User: The target is a DUF4911 domain-containing protein from Bdellovibrionota.

Target sequence: MANPSKSTPMNIPNDPTQSILKWIRLRSEDSAFVYTVLEASEGVCAYSTLEHRPGDRHRDIELIVPIGFISEVDRILADLVTQLEGECYVLPESPESKQNS

Starting minibinder: SLTEAIKEMIQTLKPKYAEFMEENGLEFSDETQRLFLEAIEDESDAMVERLRGEIIKFVEENNQ

Folding the sequences together gives this model.
């Protein structure tokens, strides 16, 4: 019987290799730029656009970042924050789980 | 470099997007974003490909 002991598929979020979640918020008018960067970043993270309501002036994006790429993704996000003059920023937790306070 | 590629992409696209919105009387939305990217498809595709290459190089340099 062959033992498949060393084949590790990278499958977020069921992957035993650790990944973390990050969230960013941006103005809706900046979406084209941020999505363009994230499209190019498919090799280092996955992303999902969270739901928004008609009339919302922001977009929230959830990023799934493998542990091995955290520093690369953080650099990409820092550059976005700089170029968008702080109108794009990293949230400390999921925007959908904390609405009060 | 990756930082310069991101900077150039945003500095090229931001004024173009603002002009596109103003010229067409459009508001920011998912649909407006799609229309803009379609209108400049050749340029945006080239920017994505260039940026993708820079990201791959950055990752390879950090993970070797």
């Amino acid at each position: 019987m062959a033992n498949p002991s060393k084949s590790t598929p990278m499958n977020i979020p069921n992957d035993p290799t650790q990944s973390i979640l990050k969230w960013i918020r941006l103005r809706s008018e900046d979406s084209a730029f941020v999505y363009t960067v994230l499209e190019a970043s498919e090799g280092v993270c996955a992303y999902s656009t969270l739901e928004h309501r008609p009339g919302d002036r922001h977009r929230d994006i959830e990023l799934i970042v493998p542990i091995g790429f955290i520093s690369e993704v953080d650099r990409i996000l820092a550059d976005l924050v700089t170029q968008l003059e702080g109108e794009c920023y990293v949230l400390p937790e999921s925007p959908e789980s904390k609405q009060n306070s | 470099s990756l930082t310069e590629a991101i900077k150039e992409m945003i500095q090229t696209l931001k004024p173009k997007y603002a002009e596109f919105m103003e010229e067409n009387g459009l508001e920011f939305s998912d649909e407006t974003q799609r229309l803009f990217l379609e209108a400049i498809e050749d340029e945006s595709d080239a920017m994505v490909e260039r940026l993708r290459g820079e990201i791959i190089k950055f990752v390879e340099e950090n993970n070797q």

All structures and outcomes discussed here are computed predictions, not measurements.

As a first step, does the binder swap F28→L weaken binding?

Model: Yes, it is predicted to weaken it greatly. The binder's F28 sits in the loop between its two helices, against target S28 and E29. With leucine, the binder cannot be placed reliably. Leucine may suit this polar patch poorly, but the contacts don't explain so large a loss. The starting design remains the current lead.

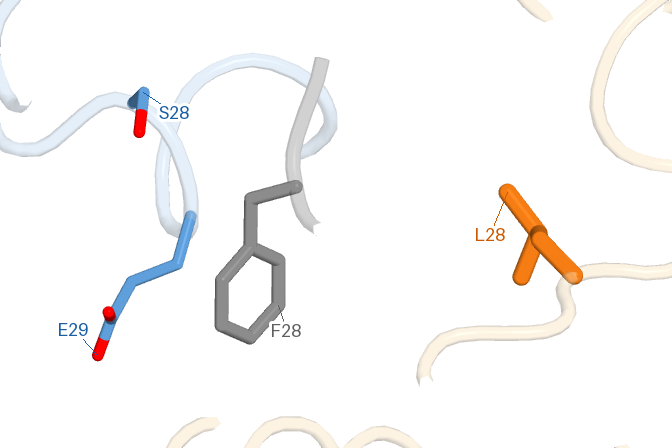
F28→L overlaid on the lead's pose near target S28 and E29, with the old side chain gray, the new one orange and target residues blue. Throughout, dashed lines are the polar contacts of just the one model drawn; a bond that most other predictions lack is treated as absent in the text.

User: I only want swaps that improve binding. Does Q33→R/V59→F qualify?

Model: It doesn't; predicted binding is flat. In the binder's second helix, R33 trades glutamine's hydrogen bond to the backbone of target A32 for one to S31, and reaches Y35. Binder F59 spreads from target F69 onto V44, E72 and I76. Contacts slip elsewhere, including binder L51 with target A40, which may cancel any gain.

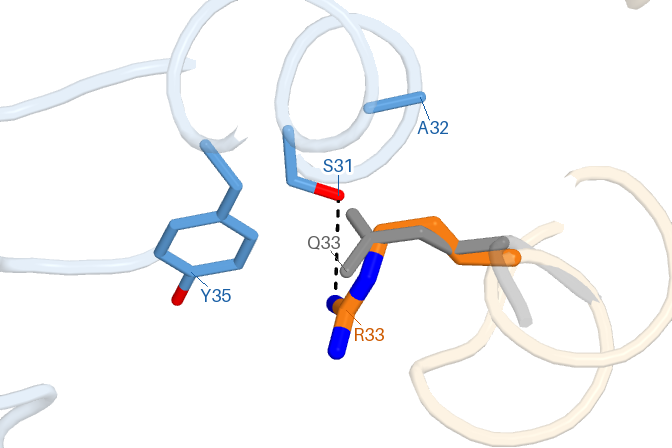
Q33→R beside target S31, A32 and Y35.

User: Which binds more tightly, the R52→H variant or the current lead?

Model: Neither; they look equivalent in the predictions. In the second helix, histidine keeps arginine's contact with target A40 and adds a hydrogen bond to its backbone, while binder I55 loses target V44. Arginine's charge seems dispensable here.

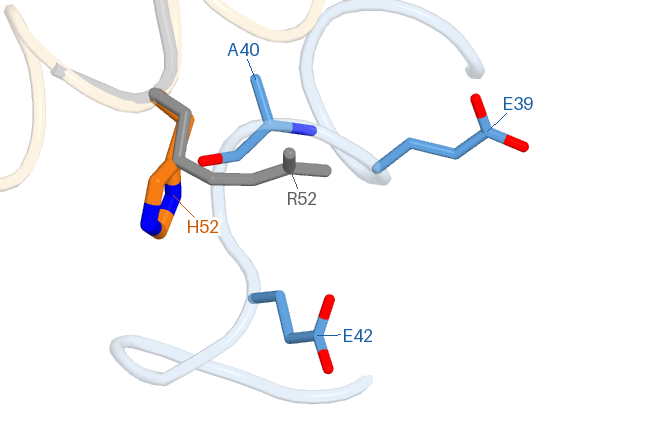
R52→H near target E39, A40 and E42.

User: Is I6→K/K7→R better, worse or the same?

Model: Far worse, by prediction. In the lead's first helix, I6 rests against target I76 and D79, and K7 against target Q83. The variant finds no dependable placement. Replacing a hydrophobic interface residue with a charged one is the likelier problem, though this step cannot separate the swaps.

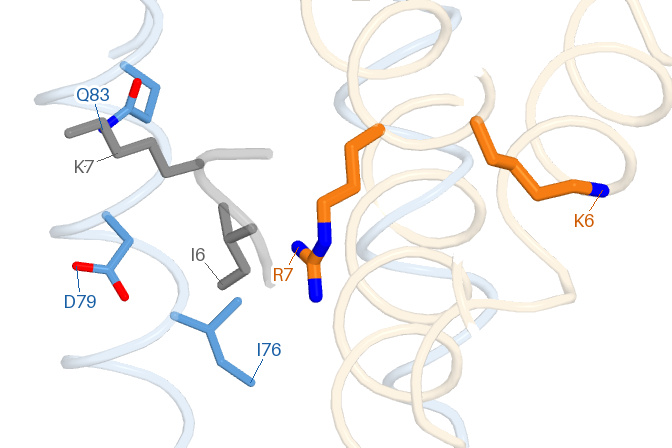
I6→K/K7→R overlaid on the lead's pose near target I76, D79 and Q83.

User: Is L13→M/N63→L likely to harm binding?

Model: No, it is expected to be neutral. Methionine in the first helix keeps leucine's hydrophobic contact with target F33 and extends to T36. At the end of the second helix, N63 only grazes target G68, F69 and E72, and leucine makes no lasting contact, so little seems at stake there.

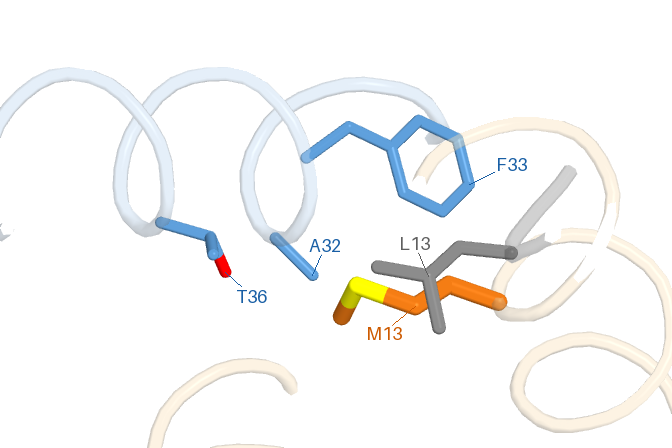
L13→M beside target A32, F33 and T36.

User: Does K7→P/K14→L weaken binding?

Model: Yes, severely in the prediction. These first-helix lysines touch target Q83 and F33 respectively, and the variant has no trustworthy docked position. Proline lacks the backbone NH that a helix needs, so it may distort this one, but the leucine could also contribute.

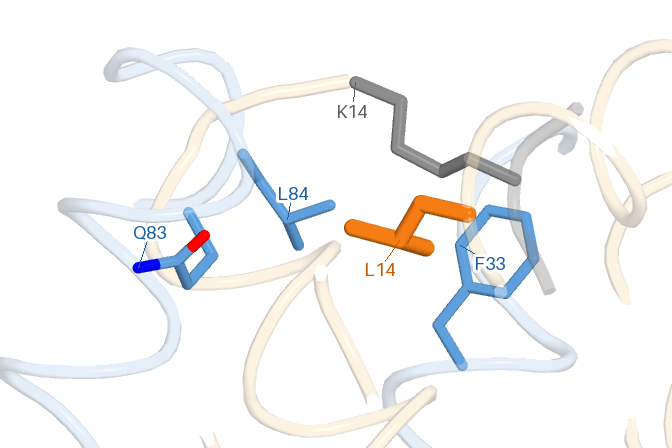
K14→L overlaid on the lead's pose near target F33, Q83 and L84.

User: Does K14→Q qualify as an improvement?

Model: It doesn't; computed binding is level. Glutamine still lies against target F33 and removes the positive charge near target R27. That repulsion apparently costs little.

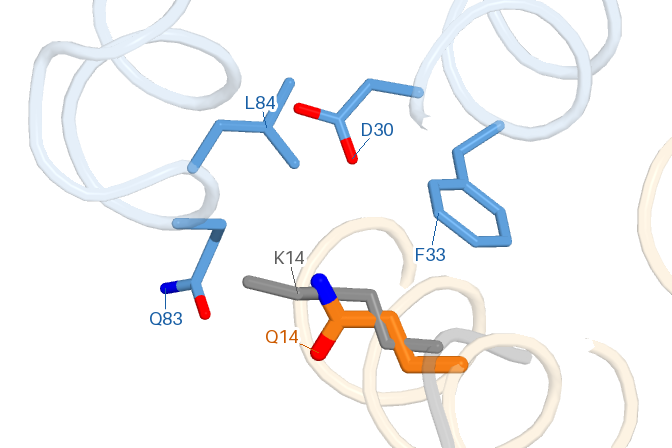
K14→Q near target D30, F33, Q83 and L84.

User: Which binds more tightly, the F58→L variant or the current lead?

Model: The F58→L variant, according to the predictions. Late in the second helix, leucine touches target E72 and R75, just as phenylalanine does. The gains appear elsewhere: binder I6 reaches target Q83, binder I10 meets target F33, and binder Q33 hydrogen-bonds to target S31. The smaller side chain may let the helices settle differently. This becomes the current lead.

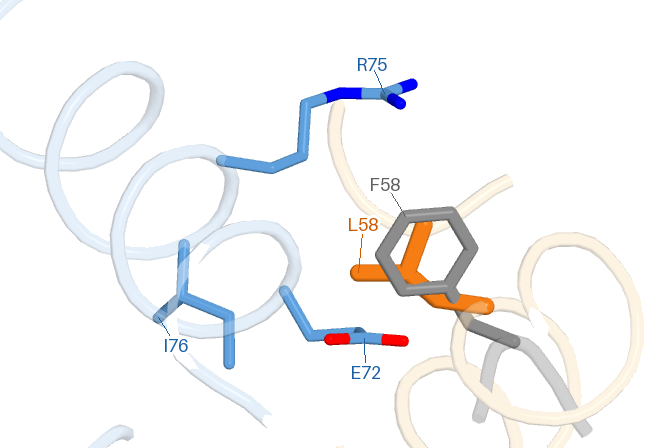
F58→L beside target E72, R75 and I76.

User: Is T3→S better, worse or the same?

Model: The same, as modelled. Near the start of the first helix, threonine touches and hydrogen-bonds to target D79. Serine bonds to D79 through its backbone and adds a bond to target Q83, while binder Q33 loses its bond to target S31. Either small polar residue seems to serve.

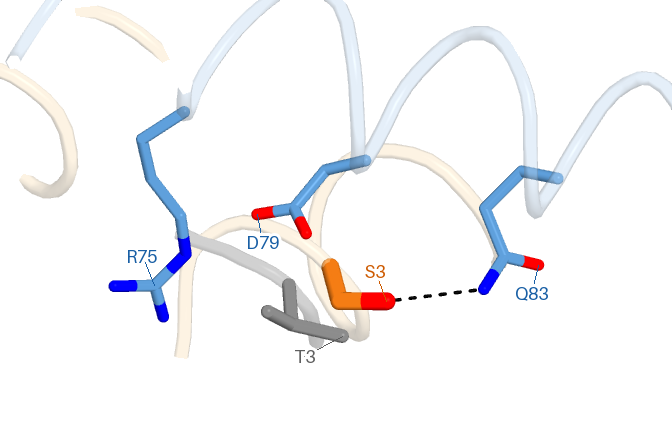
T3→S near target R75, D79 and Q83.

User: Is K7→R alone likely to be harmful?

Model: No, it is predicted to be neutral. Arginine, also long and positive, leans on target Q83 as lysine does. That points to I6→K as the cause of the earlier pair's loss.

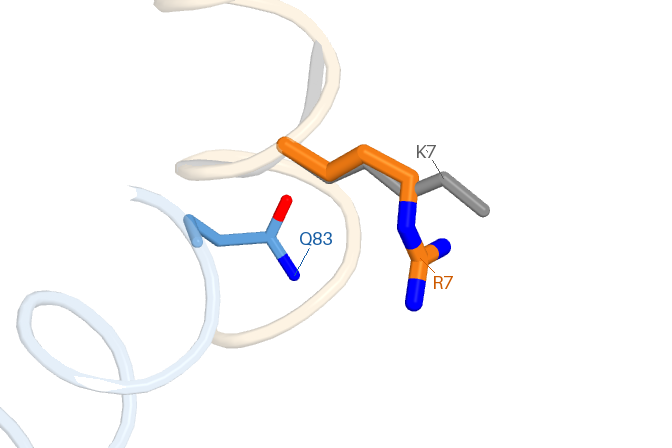
K7→R beside target Q83.

User: Does S44→K weaken binding?

Model: No, it is predicted to strengthen it. Serine, midway along the second helix, has no consistent target contact. Lysine is long enough to form a salt bridge with target E39, which probably outweighs binder D45 now lying near that same acid. The current lead now carries F58→L/S44→K.

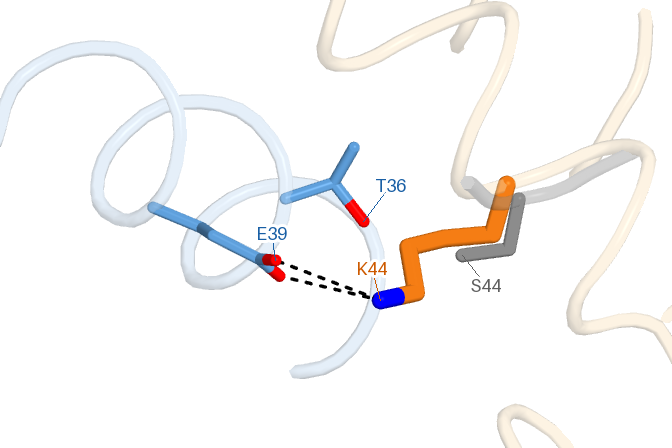
S44→K near target T36 and E39.

User: Does L58→Y qualify as an improvement?

Model: It doesn't; predicted binding holds steady. Tyrosine keeps the contacts with target E72 and R75 and hydrogen-bonds to R75, but binder Q33 and N62 lose bonds to target S31 and S71. Since this ring matches leucine, size alone cannot explain leucine's advantage over phenylalanine. The hydroxyl's bond may compensate for the bulk.

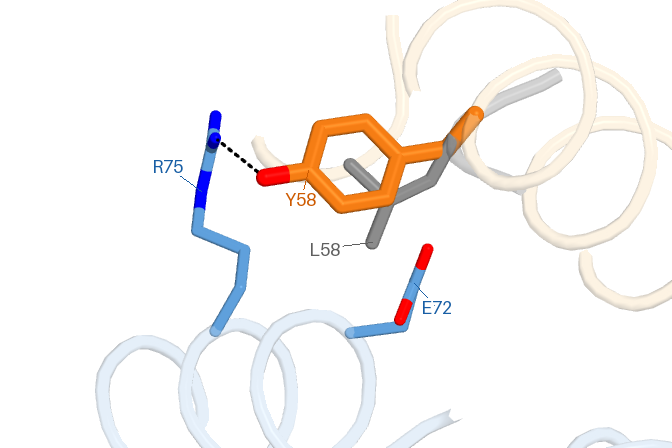
L58→Y beside target E72 and R75.

User: Which binds more tightly, the K7→R/M9→E variant or the current lead?

Model: Neither; the predictions put them level. Binder R7 stays against target Q83. In the same helix, E9 keeps methionine's contact with target F33 and also touches T36, while binder I10 loses target F33. Glutamate's carbon stem may stand in for methionine.

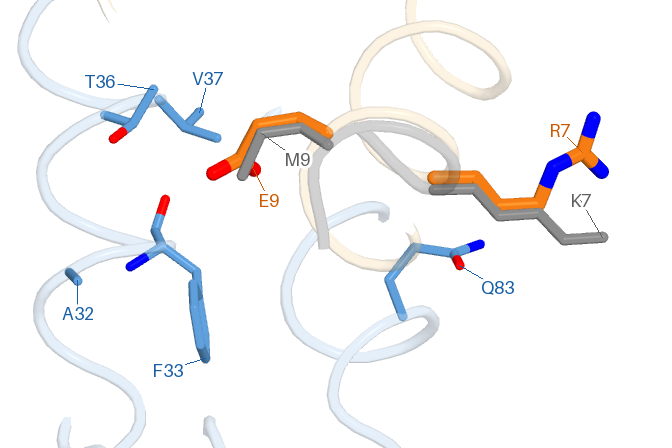
K7→R/M9→E near target A32, F33, T36, V37 and Q83.

User: Is K14→A/K44→Q better, worse or the same?

Model: Worse, by prediction. Binder A14 still touches target F33. Binder Q44 gives up the salt bridge with target E39 for a hydrogen bond to T36, and binder Q33 loses its bond to the backbone of target A32. Losing the bridge is a plausible cause, given the gain from S44→K, but the alanine may share the blame.

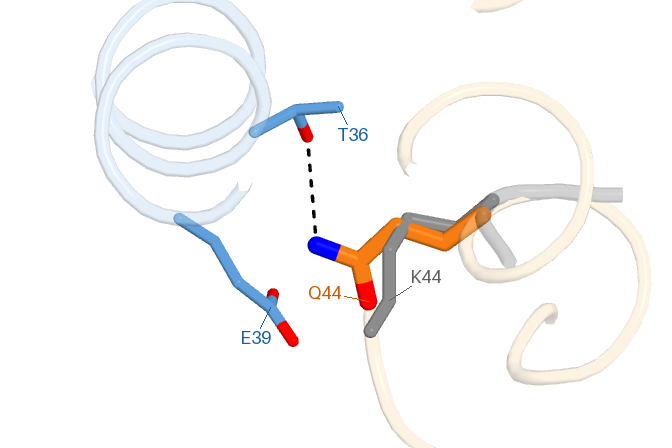
K44→Q near target T36 and E39.

User: Is L2→Y/L51→E likely to be harmful?

Model: Yes, it is predicted to be very harmful. At the start of the first helix, Y2 keeps leucine's contact with target I76, touches D79 and hydrogen-bonds to R75. In the second helix, L51 covers target T36, V37 and A40, whereas glutamate retains only A40. Binder M9 and I10 also lose target F33. A charge on this largely nonpolar patch is the likely cost, though neither swap is tested alone.

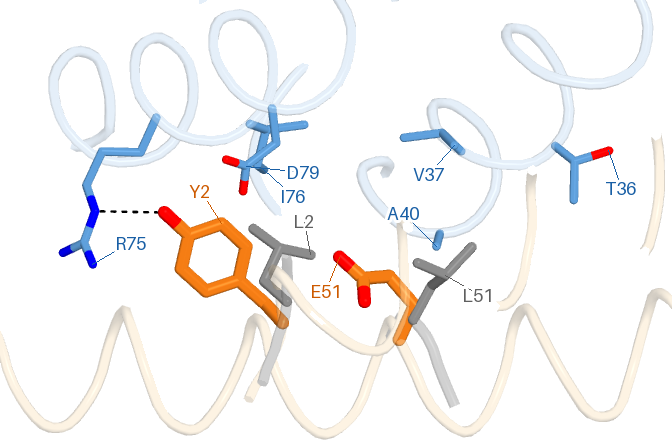
L2→Y/L51→E near target T36, V37, A40, R75, I76 and D79.

User: Does K7→R/F28→D weaken binding?

Model: No, it strengthens it in the prediction. Binder R7 keeps the contact with target Q83. In the loop, D28 hydrogen-bonds to target S28, which phenylalanine only touches, although its charge sits near target E29. Binder Q33 trades its bond to the side chain of target S31 for bonds to the backbone of S28 and S31. Since K7→R alone is neutral on an earlier lead, aspartate probably drives the gain, offering polar bonding that leucine cannot. Both swaps join the current lead.

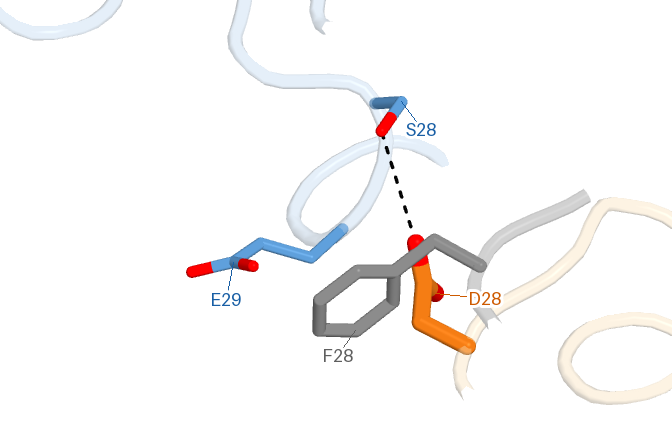
F28→D beside target S28 and E29.

User: Does V59→R qualify as an improvement?

Model: It doesn't; expected binding is unchanged. Late in the second helix, arginine keeps valine's contacts with target F69 and E72 and reaches V44, but forms no salt bridge. The position seems tolerant of larger side chains.

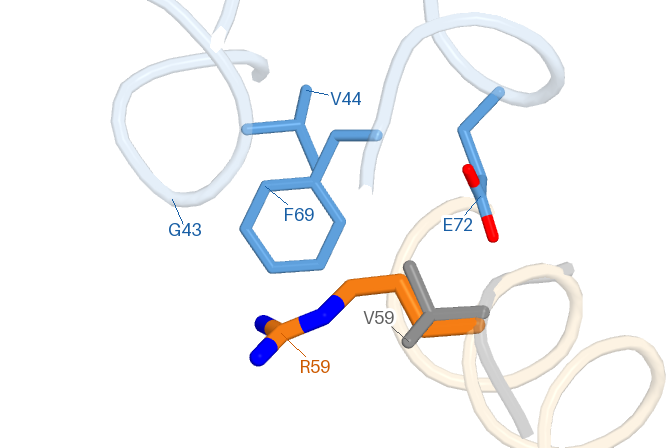
V59→R near target G43, V44, F69 and E72.

User: Which binds more tightly, the I6→A/M9→K variant or the current lead?

Model: The current lead, by a wide predicted margin. Its I6 touches target V37, D79 and Q83, and its M9 touches target F33 and T36. The variant's placement is too uncertain to read contacts from. With glutamate tolerated at position 9 and both I6 replacements faring badly, losing isoleucine is the stronger suspect, though lysine may add to the damage.

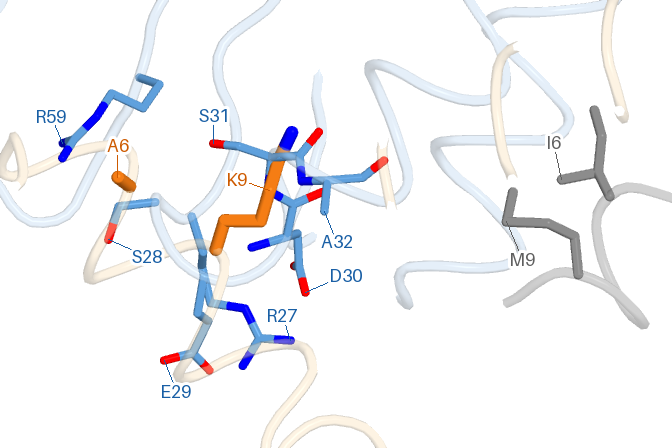
I6→A/M9→K overlaid on the lead's pose, with target R27, S28, E29, D30, S31, A32 and R59 drawn.

User: Which design is best overall?

Model: The one carrying K7→R/F28→D/S44→K/F58→L. It is predicted to bind far better than the start, with a confidently modelled interface.

Final sequence: SLTEAIREMIQTLKPKYAEFMEENGLEDSDETQRLFLEAIEDEKDAMVERLRGEIIKLVEENNQ

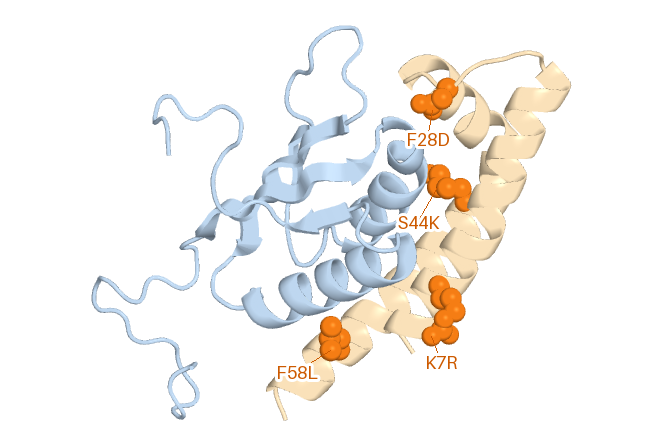
The final complex, with the target pale blue, the binder pale orange and side chains that differ from the start as orange spheres.

User: What does this target want from a binder?

Model: The predictions favor a hydrophobic center with polar partners around it. Binder I6, I10, L13, V48, L51 and I55 cover a surface that includes target F33, V37, A40, I76 and L84. Of these, I6 and L51 look important to keep, although that evidence comes from paired swaps.

Around that center, the predictions favor lysine at binder position 44 for target E39, aspartate at 28 for target S28, and leucine over phenylalanine at 58, where tyrosine does about as well. Binder T3, D30, Q33 and N62 supply polar links to target D79, R59, the S28–A32 backbone and E72 respectively. Binder positions 3, 52 and 59 tolerate the alternatives tried, as do 7 with arginine and 14 with glutamine.

The predictions argue against leucine at binder position 28 and, less certainly, a charged or tiny side chain at 6, an acid at 51 and proline within the first helix. Extra contacts alone often leave predicted binding unchanged.